A leucine set among lysines and arginines marks the binding site on this DUF452 family protein from Odoribacter. It lies on a helix, one turn from a proline, and together they offer a nonpolar patch beside a positively charged one. All structures and effects described here come from computer prediction and may not reflect real binding.

The target sequence is: MRIEWLVKNNTDQVVVFFNGWGMDKRTFPRLEGEMDKIVCWDYRTLNTDSTPSFIGYKKINVVAWSMGVWAAANILPEWGIQPGHLVAFNGTERPVDNRWGIPSPVYLLTEKRMNEKGREKFFSRMFTCQKEQEEFFSCRPERELAGQIQELQAIRTQCEKYQHTLEWERAYVSEKDLIFPVENQQNWWEKRGVPTESLPTAHYPFYFFRTWEDIWKSKD

The starting design, a helical minibinder, is: SRRRRRRRVDEAIREFRRSGGSYSPLEEELLRLLLELTGDPSDRSVIRHVLLYIEDMDDDEIREEIREAREEAREQRRRRRRRRRR

Folding the sequences together gives this model.
């Protein structure tokens, strides 16, 4: 797993963002907020010798997206932190599963057909709004395709080993998610007793929000 | 059994058609092969998402996947025969 500080200004708060498959630091949500910022990506392995030091932070907030939900669930216990906010988007802790994740036949087809054209189709499928898609592609990930294929394979083969769950505060579920089945997300979070909140967005939901705080702010 | 699984797949496909879904004979053939290979096509949600994925493919892509799915099915049969011939 790759871990990078995007903002390290010695503030008393940090947000840790667990990205989706095939992403890098370039696709970090461009949300407003006066806090330090860490991005995690590349789940070919969850192991890291570069665990961040959280000493001095009064608030450690975690936001996980798609495959990042599974990654966060399995790595955060090893970091020994108690997140102030812990929020999931468009993913589950069982990411390759006919009932609770991306169905196995869909996942295997995605993996098998992951070439230059397949990658473009996948990224386009994350959006239903052309303006959002164009903005995303202006900052698209710069990862090599071979590594992205290896990451798909690694997530699938590691799912049996890594089955931890966390006490998520909230799970956002996008109504127009064409990547991660809405029904399967709802089924998982109901099983987990985690409150869900519906979004009118597609798989990449972050253009819906203006600030990081809006993600975890209570609604009356 | 395969017969029970085929009946479940048949019923799920009929239900998808009743909901206004449509697909070509090539798309249906690929769907059936993929569901038979996955081992547990247990609900309509799985079938819907498989079909949504297939609908983005052109006919040449679908024919390629049918050929490969048929080969995987043959290989699974060969593996099962080897396990029984100890």
């Amino acid at each position: 797993m790759r871990i990078e500080w995007l903002v390290k200004n010695n503030t008393d708060q940090v947000v840790v963002f667990f990205n989706g498959w095939g992403m890098d630091k370039r696709t970090f949500p461009r949300l407003e907020g006066e806090m330090d910022k860490i991005v995690c990506w590349d789940y070919r392995t969850l192991n890291t010798d570069s665990t961040p030091s959280f000493i001095g932070y009064k608030k450690i907030n975690v936001v996980a997206w798609s495959m990042g939900v599974w990654a966060a669930a399995n790595i955060l216990p090893e970091w020994g932190i108690q997140p102030g906010h812990l929020v999931a988007f468009n993913g589950t802790e069982r990411p390759v599963d006919n009932r609770w994740g991306i169905p196995s036949p869909v996942y295997l087809l995605t993996e098998k057909r992951m070439n230059e054209k397949g990658r473009e189709k996948f990224f386009s499928r994350m959006f239903t709004c052309q303006k959002e898609q164009e903005e995303f592609f202006s900052c698209r990930p710069e990862r090599e395709l071979a590594g992205q294929i290896q990451e798909l394979q690694a997530i699938r083969t590691q799912c049996e080993k890594y089955q931890h769950t966390l006490e998520w505060e909230r799970a956002y579920v996008s109504e127009k998610d064409l990547i991660f089945p809405v029904e399967n997300q709802q089924n998982w979070w109901e099983k987990r007793g985690v409150p869900t909140e519906s979004l009118p967005t597609a798989h990449y939901p972050f253009y819906f929000f203006r600030t990081w705080e809006d993600i975890w702010k209570s609604k009356d | 059994s395969r017969r029970r699984r085929r009946r479940r797949v048949d019923e799920a496909i009929r239900e998808f058609r009743r909901s206004g879904g449509s697909y070509s004979p090539l798309e249906e053939e690929l769907l059936r092969l993929l569901l038979e290979l996955t081992g547990d096509p247990s609900d309509r949600s799985v079938i819907r998402h498989v079909l949504l994925y297939i609908e983005d493919m052109d006919d040449d892509e679908i024919r390629e996947e049918i050929r490969e799915a048929r080969e995987e099915a043959r290989e699974q049969r060969r593996r099962r025969r080897r396990r029984r011939r100890r």

The binder has 86 residues, so every higher number below belongs to the target. At the start, binder helix 2 rests L34 on the target's leucine, L109, and T38 on its proline, P105. Helix 3 runs from S45 to D56 across the site, and helix 4 presents glutamates to target K112 and R113. Each variant is built on the baseline, the best design so far, and compared with it.

Predicted affinity for the target decreases sharply following V46F+E61F+E68L. In the baseline, V46 lies against target N98 and P103, while E61 and E68 form salt bridges with R113 and K112. The variant has no reliable bound structure. Added bulk and the loss of two charge pairs could both matter, but their effects cannot be separated.

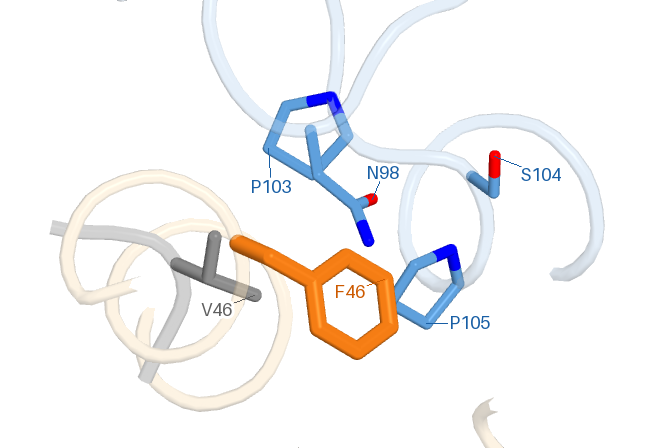
V46F, with the variant laid onto the earlier pose, shows the old side chain in gray, the new one in orange and target N98, P103, S104 and P105 in blue. In every panel, a dashed line is a polar contact in that particular model; the discussion ignores those that don't recur across predictions.

Under L34K, predicted binding is worse. The lysine touches P105 instead of L109, the binder shifts, and T38 and V50 both lose P105. A charged side chain is probably a poor match for this nonpolar patch.

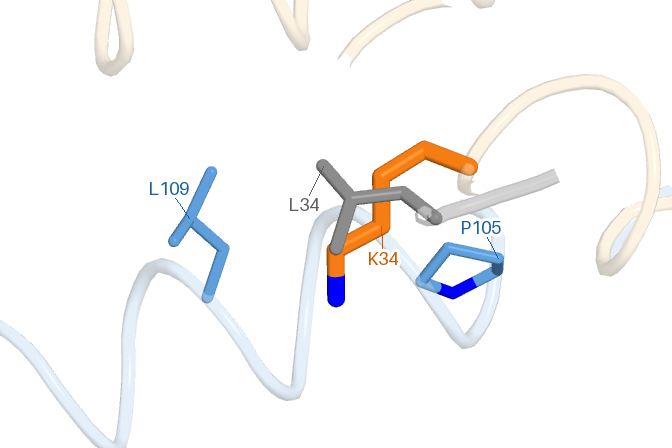
L34K is shown with target P105 and L109.

With Y53K, modelled binding holds about level. The tyrosine, on helix 3, contacts L109, T110 and R125. In a shifted pose, the lysine lies against V106 and T110 and hydrogen-bonds to T110, but brings its positive charge close to R125. Gains and losses may cancel, and the starting design remains the baseline.

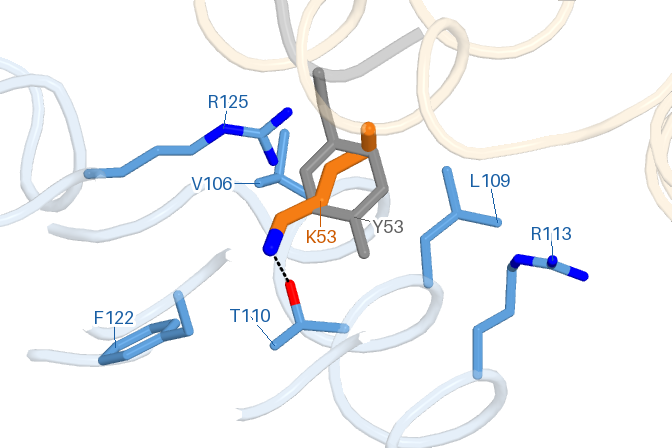
Y53K is shown with target V106, L109, T110, R113, F122 and R125.

All told, the E61R variant is predicted to bind far more weakly. The glutamate on helix 4 pairs with R113, whereas with arginine no dependable pose emerges. Repulsion from this basic part of the target is a likely cause.

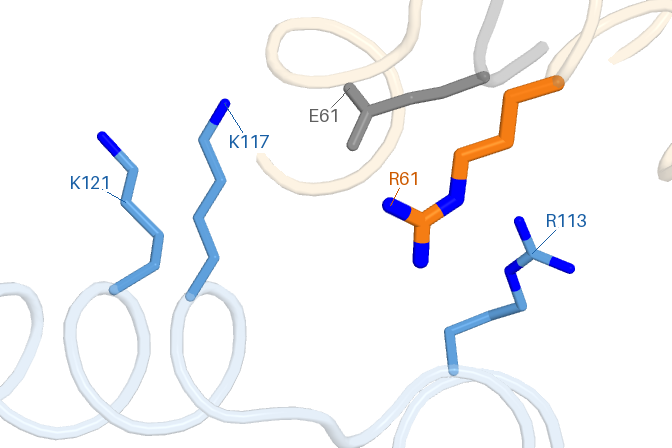
E61R is shown with target R113, K117 and K121.

In the D56T variant, the predicted interaction is strengthened. At the end of helix 3, threonine keeps the backbone hydrogen bond to K121 and packs against R125, where aspartate made a salt bridge. Binder D58 also gains a salt bridge with K117. The new packing and charge pair may outweigh the pair given up. D56T enters the baseline.

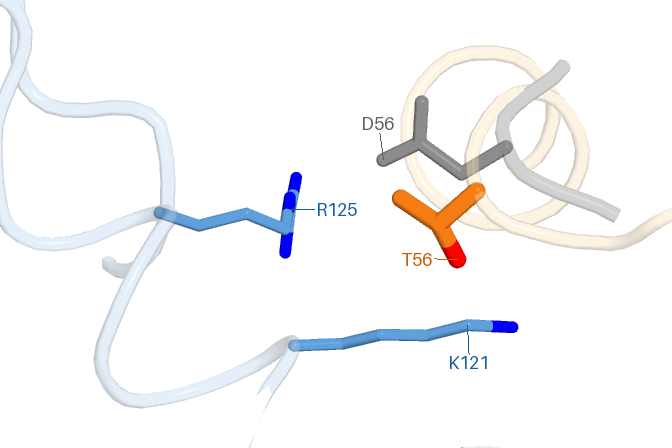
D56T is shown with target K121 and R125.

S45V raises the computed affinity. In the current baseline, this helix 3 serine only grazes E183 and N184. Valine packs against P181 and E183, and its branched nonpolar side chain plausibly suits the proline ring better than a hydroxyl does. S45V is carried forward too.

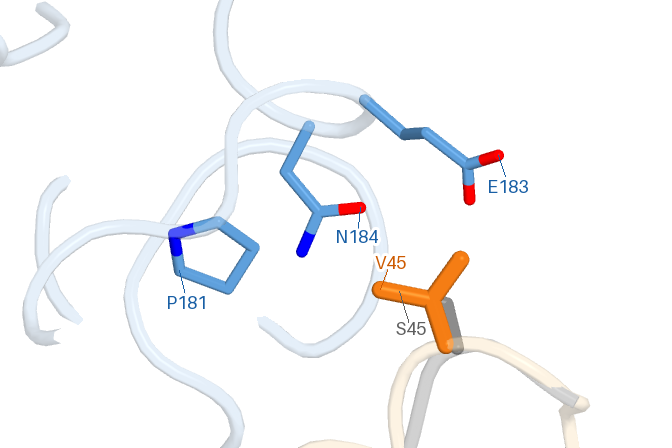
S45V is shown with target P181, E183 and N184.

Relative to this baseline, expected affinity falls steeply following D40P+V46R+E64L. Proline in the binder loop loses the hydrogen bond from D40 to N98, and leucine on helix 4 loses the salt bridge from E64 to R113. R46 touches the same N98, P103 and P105 as valine, but places a charge beside two prolines. Any of the three replacements could be responsible.

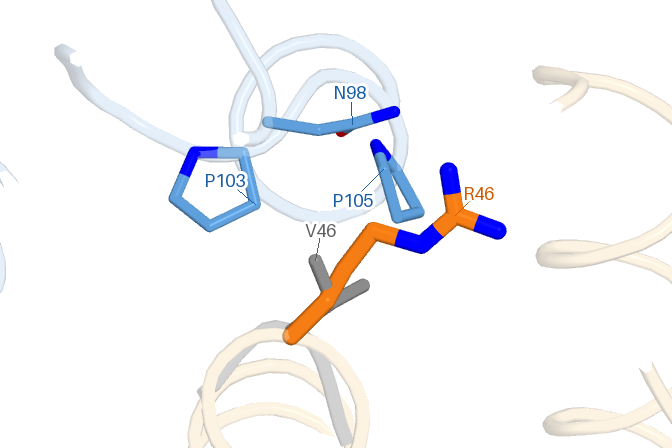
V46R is shown with target N98, P103 and P105.

Under L34Y, binding is predicted to be worse. Here the leucine only brushes L109, and tyrosine packs against it, while binder E65 loses its own contact with L109. The ring may crowd this region, though the contacts do not clearly explain the decline. More contact at one position need not improve the whole interface.

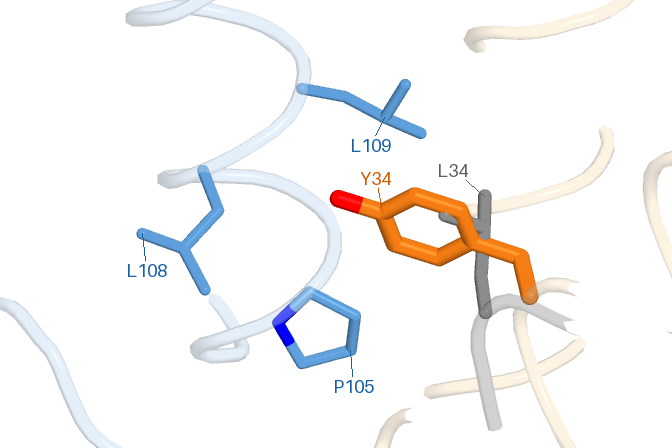
L34Y is shown with target P105, L108 and L109.

With E65R, computed binding worsens. This helix 4 glutamate lies against L109 and forms salt bridges with both K112 and R113. Arginine keeps L109 and hydrogen-bonds to T110, but both bridges disappear. The binder shifts, and helix 3 loses contacts with P103, P181 and E183. As at position 61, a positive charge seems unwelcome near the target's own.

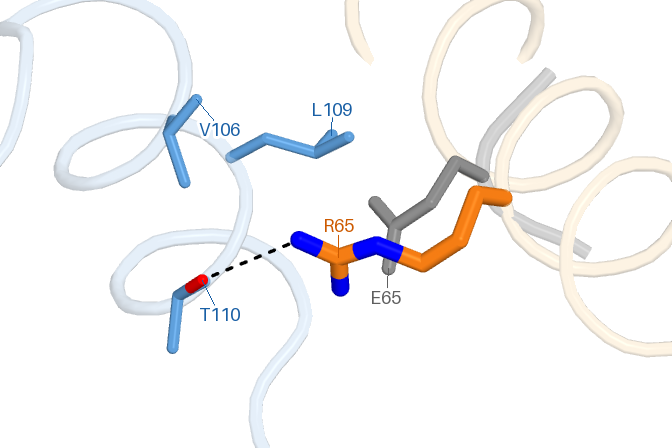
E65R is shown with target V106, L109 and T110, with the old binder laid onto the new pose.

Overall, the Y53F variant is expected to bind much as the baseline does. Phenylalanine keeps L109 and T110 and adds R113, which binder M57 loses. The tyrosine hydroxyl appears dispensable, but removing it brings no clear gain, so Y53 stays.

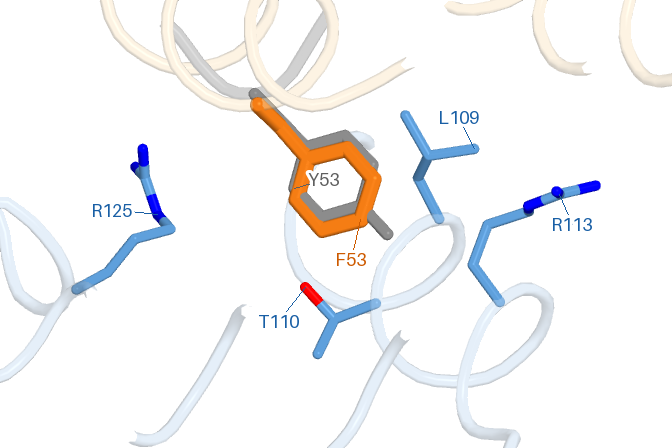
Y53F is shown with target L109, T110, R113 and R125.

In the L52D+M57Y+E65I variant, the modelled interaction is strengthened. L52, on helix 3, hardly reaches R125, and aspartate there makes no lasting contact. In the following loop, methionine touches R113, whereas Y57 spreads over L109, R113 and K121. I65 gives up the glutamate's two salt bridges but still packs against L109 and R113. Elsewhere, E61 loses R113, while helix 2 gains contacts, L34 with P105 and L108, and L35 with P105.

Lysine and arginine have long hydrocarbon stems, so covering those stems along with L109 may repay the lost charge pairs. No single replacement can be credited, and all three enter the baseline.

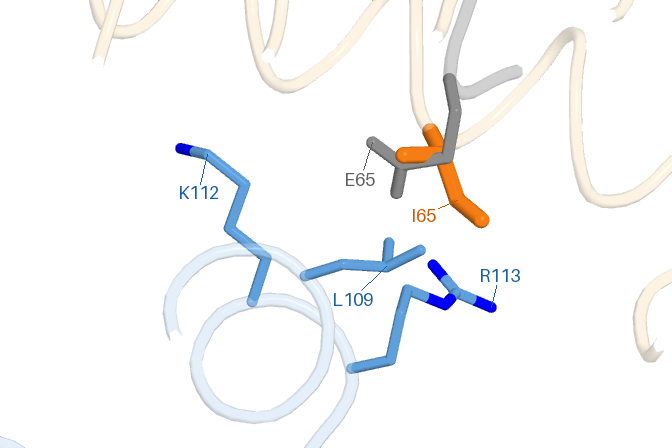
E65I is shown with target L109, K112 and R113.

T38D greatly lowers the predicted affinity. The threonine now sits against S104, P105 and L108. Aspartate keeps P105 and hydrogen-bonds to N98, but loses the other two, and L34 and L35 lose their newly gained contacts. In this setting, a carboxylate seems to loosen the nonpolar packing of helix 2.

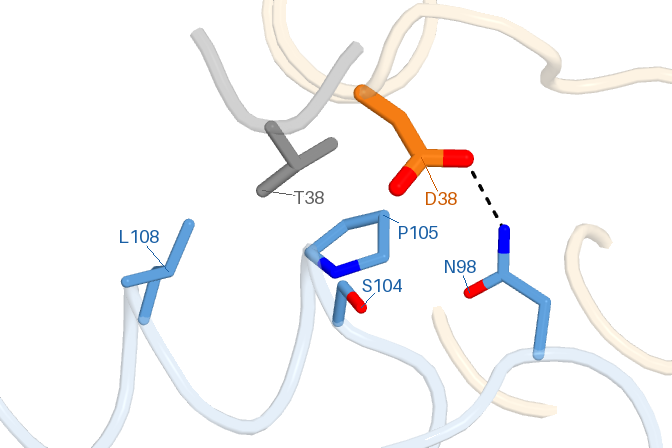
T38D is shown with target N98, S104, P105 and L108.

Computed affinity is roughly maintained following Y53L. In this baseline, the tyrosine contacts V106, L109, K121 and R125 and hydrogen-bonds to T110. Leucine retains only L109, while V46 gains P103 and T56 packs against K121. These other contacts may compensate, and the baseline is unchanged.

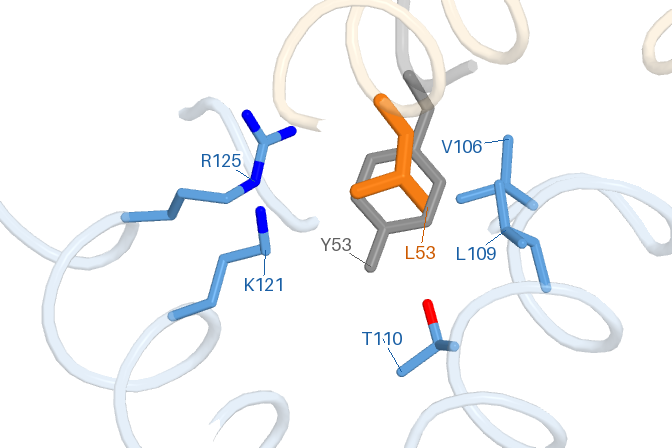
Y53L is shown with target V106, L109, T110, K121 and R125.

Under L34M, modelled binding is much worse. Leucine touches P105, L108 and L109, but methionine misses L108. T38 also loses L108, and the binder loop loses hydrogen bonds from D40 to S104 and from the P41 backbone to N98. Since lysine and tyrosine also fall short, leucine's compact, branched shape probably matters as well as its hydrophobicity.

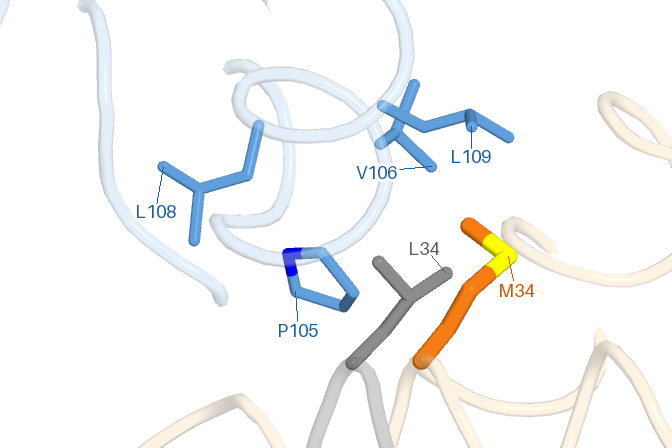
L34M is shown with target P105, V106, L108 and L109.

With T38D+Y53L+I62K, predicted binding holds about steady. D38 touches P105 and now hydrogen-bonds to both N98 and S104. L53 lies against V106 and L109, and position 62 on helix 4 makes no stable contact before or after. L34 loses all three of its partners. The bond to S104 might help, but the contacts do not really explain why the penalty of T38D alone disappears. The variant is not kept.

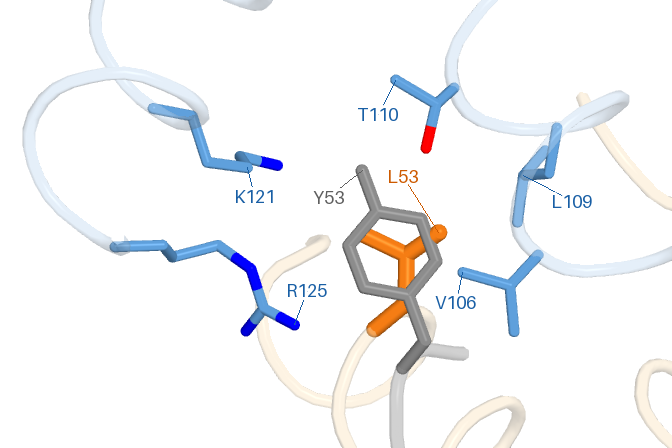
Y53L, in the triple variant, is shown with target V106, L109, T110, K121 and R125.

On balance, the Y53M variant is predicted to bind no differently. Like leucine on its own, methionine keeps only L109 of the tyrosine's partners, and L34 loses P105. Tyrosine stays, although its many contacts appear to overstate its importance.

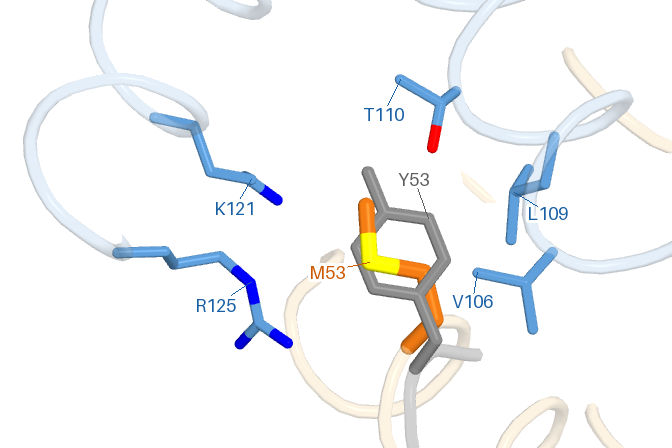
Y53M is shown with target V106, L109, T110, K121 and R125.

In the S24L+T38D+E68D variant, the expected interaction is greatly weakened. Loop position 24 has no regular contact with the target as either residue. D68 preserves the salt bridge to R113 and packs against K112 and R113. D38 hydrogen-bonds to N98 but loses the threonine's packing, while L34 and L37 lose L108 and L35 loses P105. The resemblance to T38D alone suggests a similar cause, without excluding the other replacements.

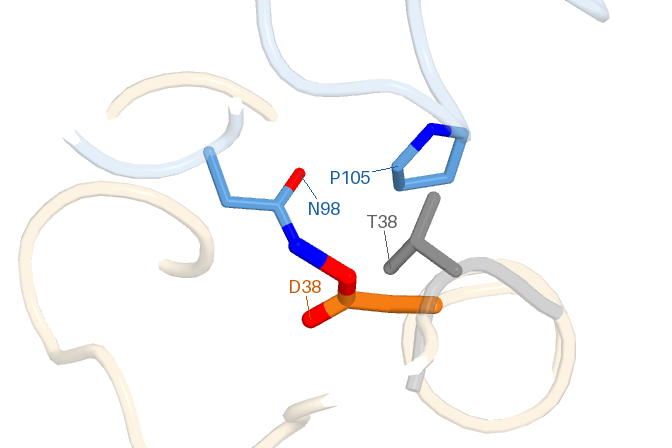
T38D is shown with target N98 and P105, with the old binder laid onto the new pose.

A69Q lowers the modelled affinity. The helix 4 alanine scarcely meets K112, and glutamine forms a hydrogen bond to it. H49 and T56 gain contacts too, but L34 loses P105 and L108, and L35 loses P105. The new polar contacts apparently do not pay for the lost nonpolar packing, so alanine stays.

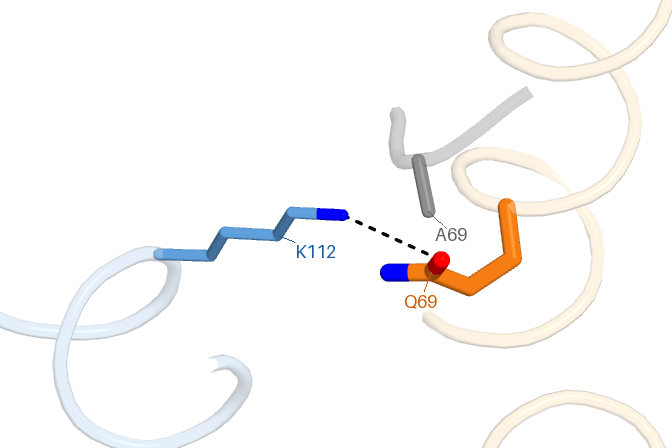
A69Q is shown with target K112.

The best design overall carries S45V+L52D+D56T+M57Y+E65I. It is predicted to bind far better than the starting design, with a confidently modelled interface.

Its sequence is: SRRRRRRRVDEAIREFRRSGGSYSPLEEELLRLLLELTGDPSDRVVIRHVLDYIETYDDDEIREIIREAREEAREQRRRRRRRRRR

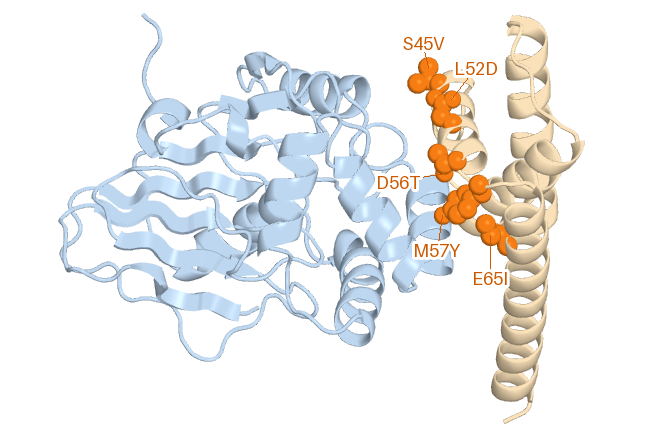
The final complex is shown with the target in pale blue, the binder in pale orange and the side chains that differ from the start as orange spheres.

For this target, the predictions favor close, uncharged packing over P105, L108 and L109. Binder helix 2 supplies it through leucine at 34 and threonine at 38, supported by L35 and L37, while D40 and P41 hydrogen-bond to S104 and N98. On helix 3, V46, H49 and V50 cover N98, P103, P181 and P105. Threonine is preferred at 56, beside K121, and valine at 45, although V45 is not among the steady contacts of the final model. Position 53 is tolerant, accepting aromatic and aliphatic side chains and even lysine.

Where L109 meets the basic residues, the models favor tyrosine at 57 and isoleucine at 65, tested only together and with D52. Acidic residues surround them, with E61 pairing with K117, E64 and E68 with R113, and E72 with K112. The predictions argue against arginine at 61 or 65, lysine, tyrosine or methionine at 34, glutamine at 69 and, in most settings tried, aspartate at 38. More generally, they caution against gaining a hydrogen bond at the expense of packing on the nonpolar patch.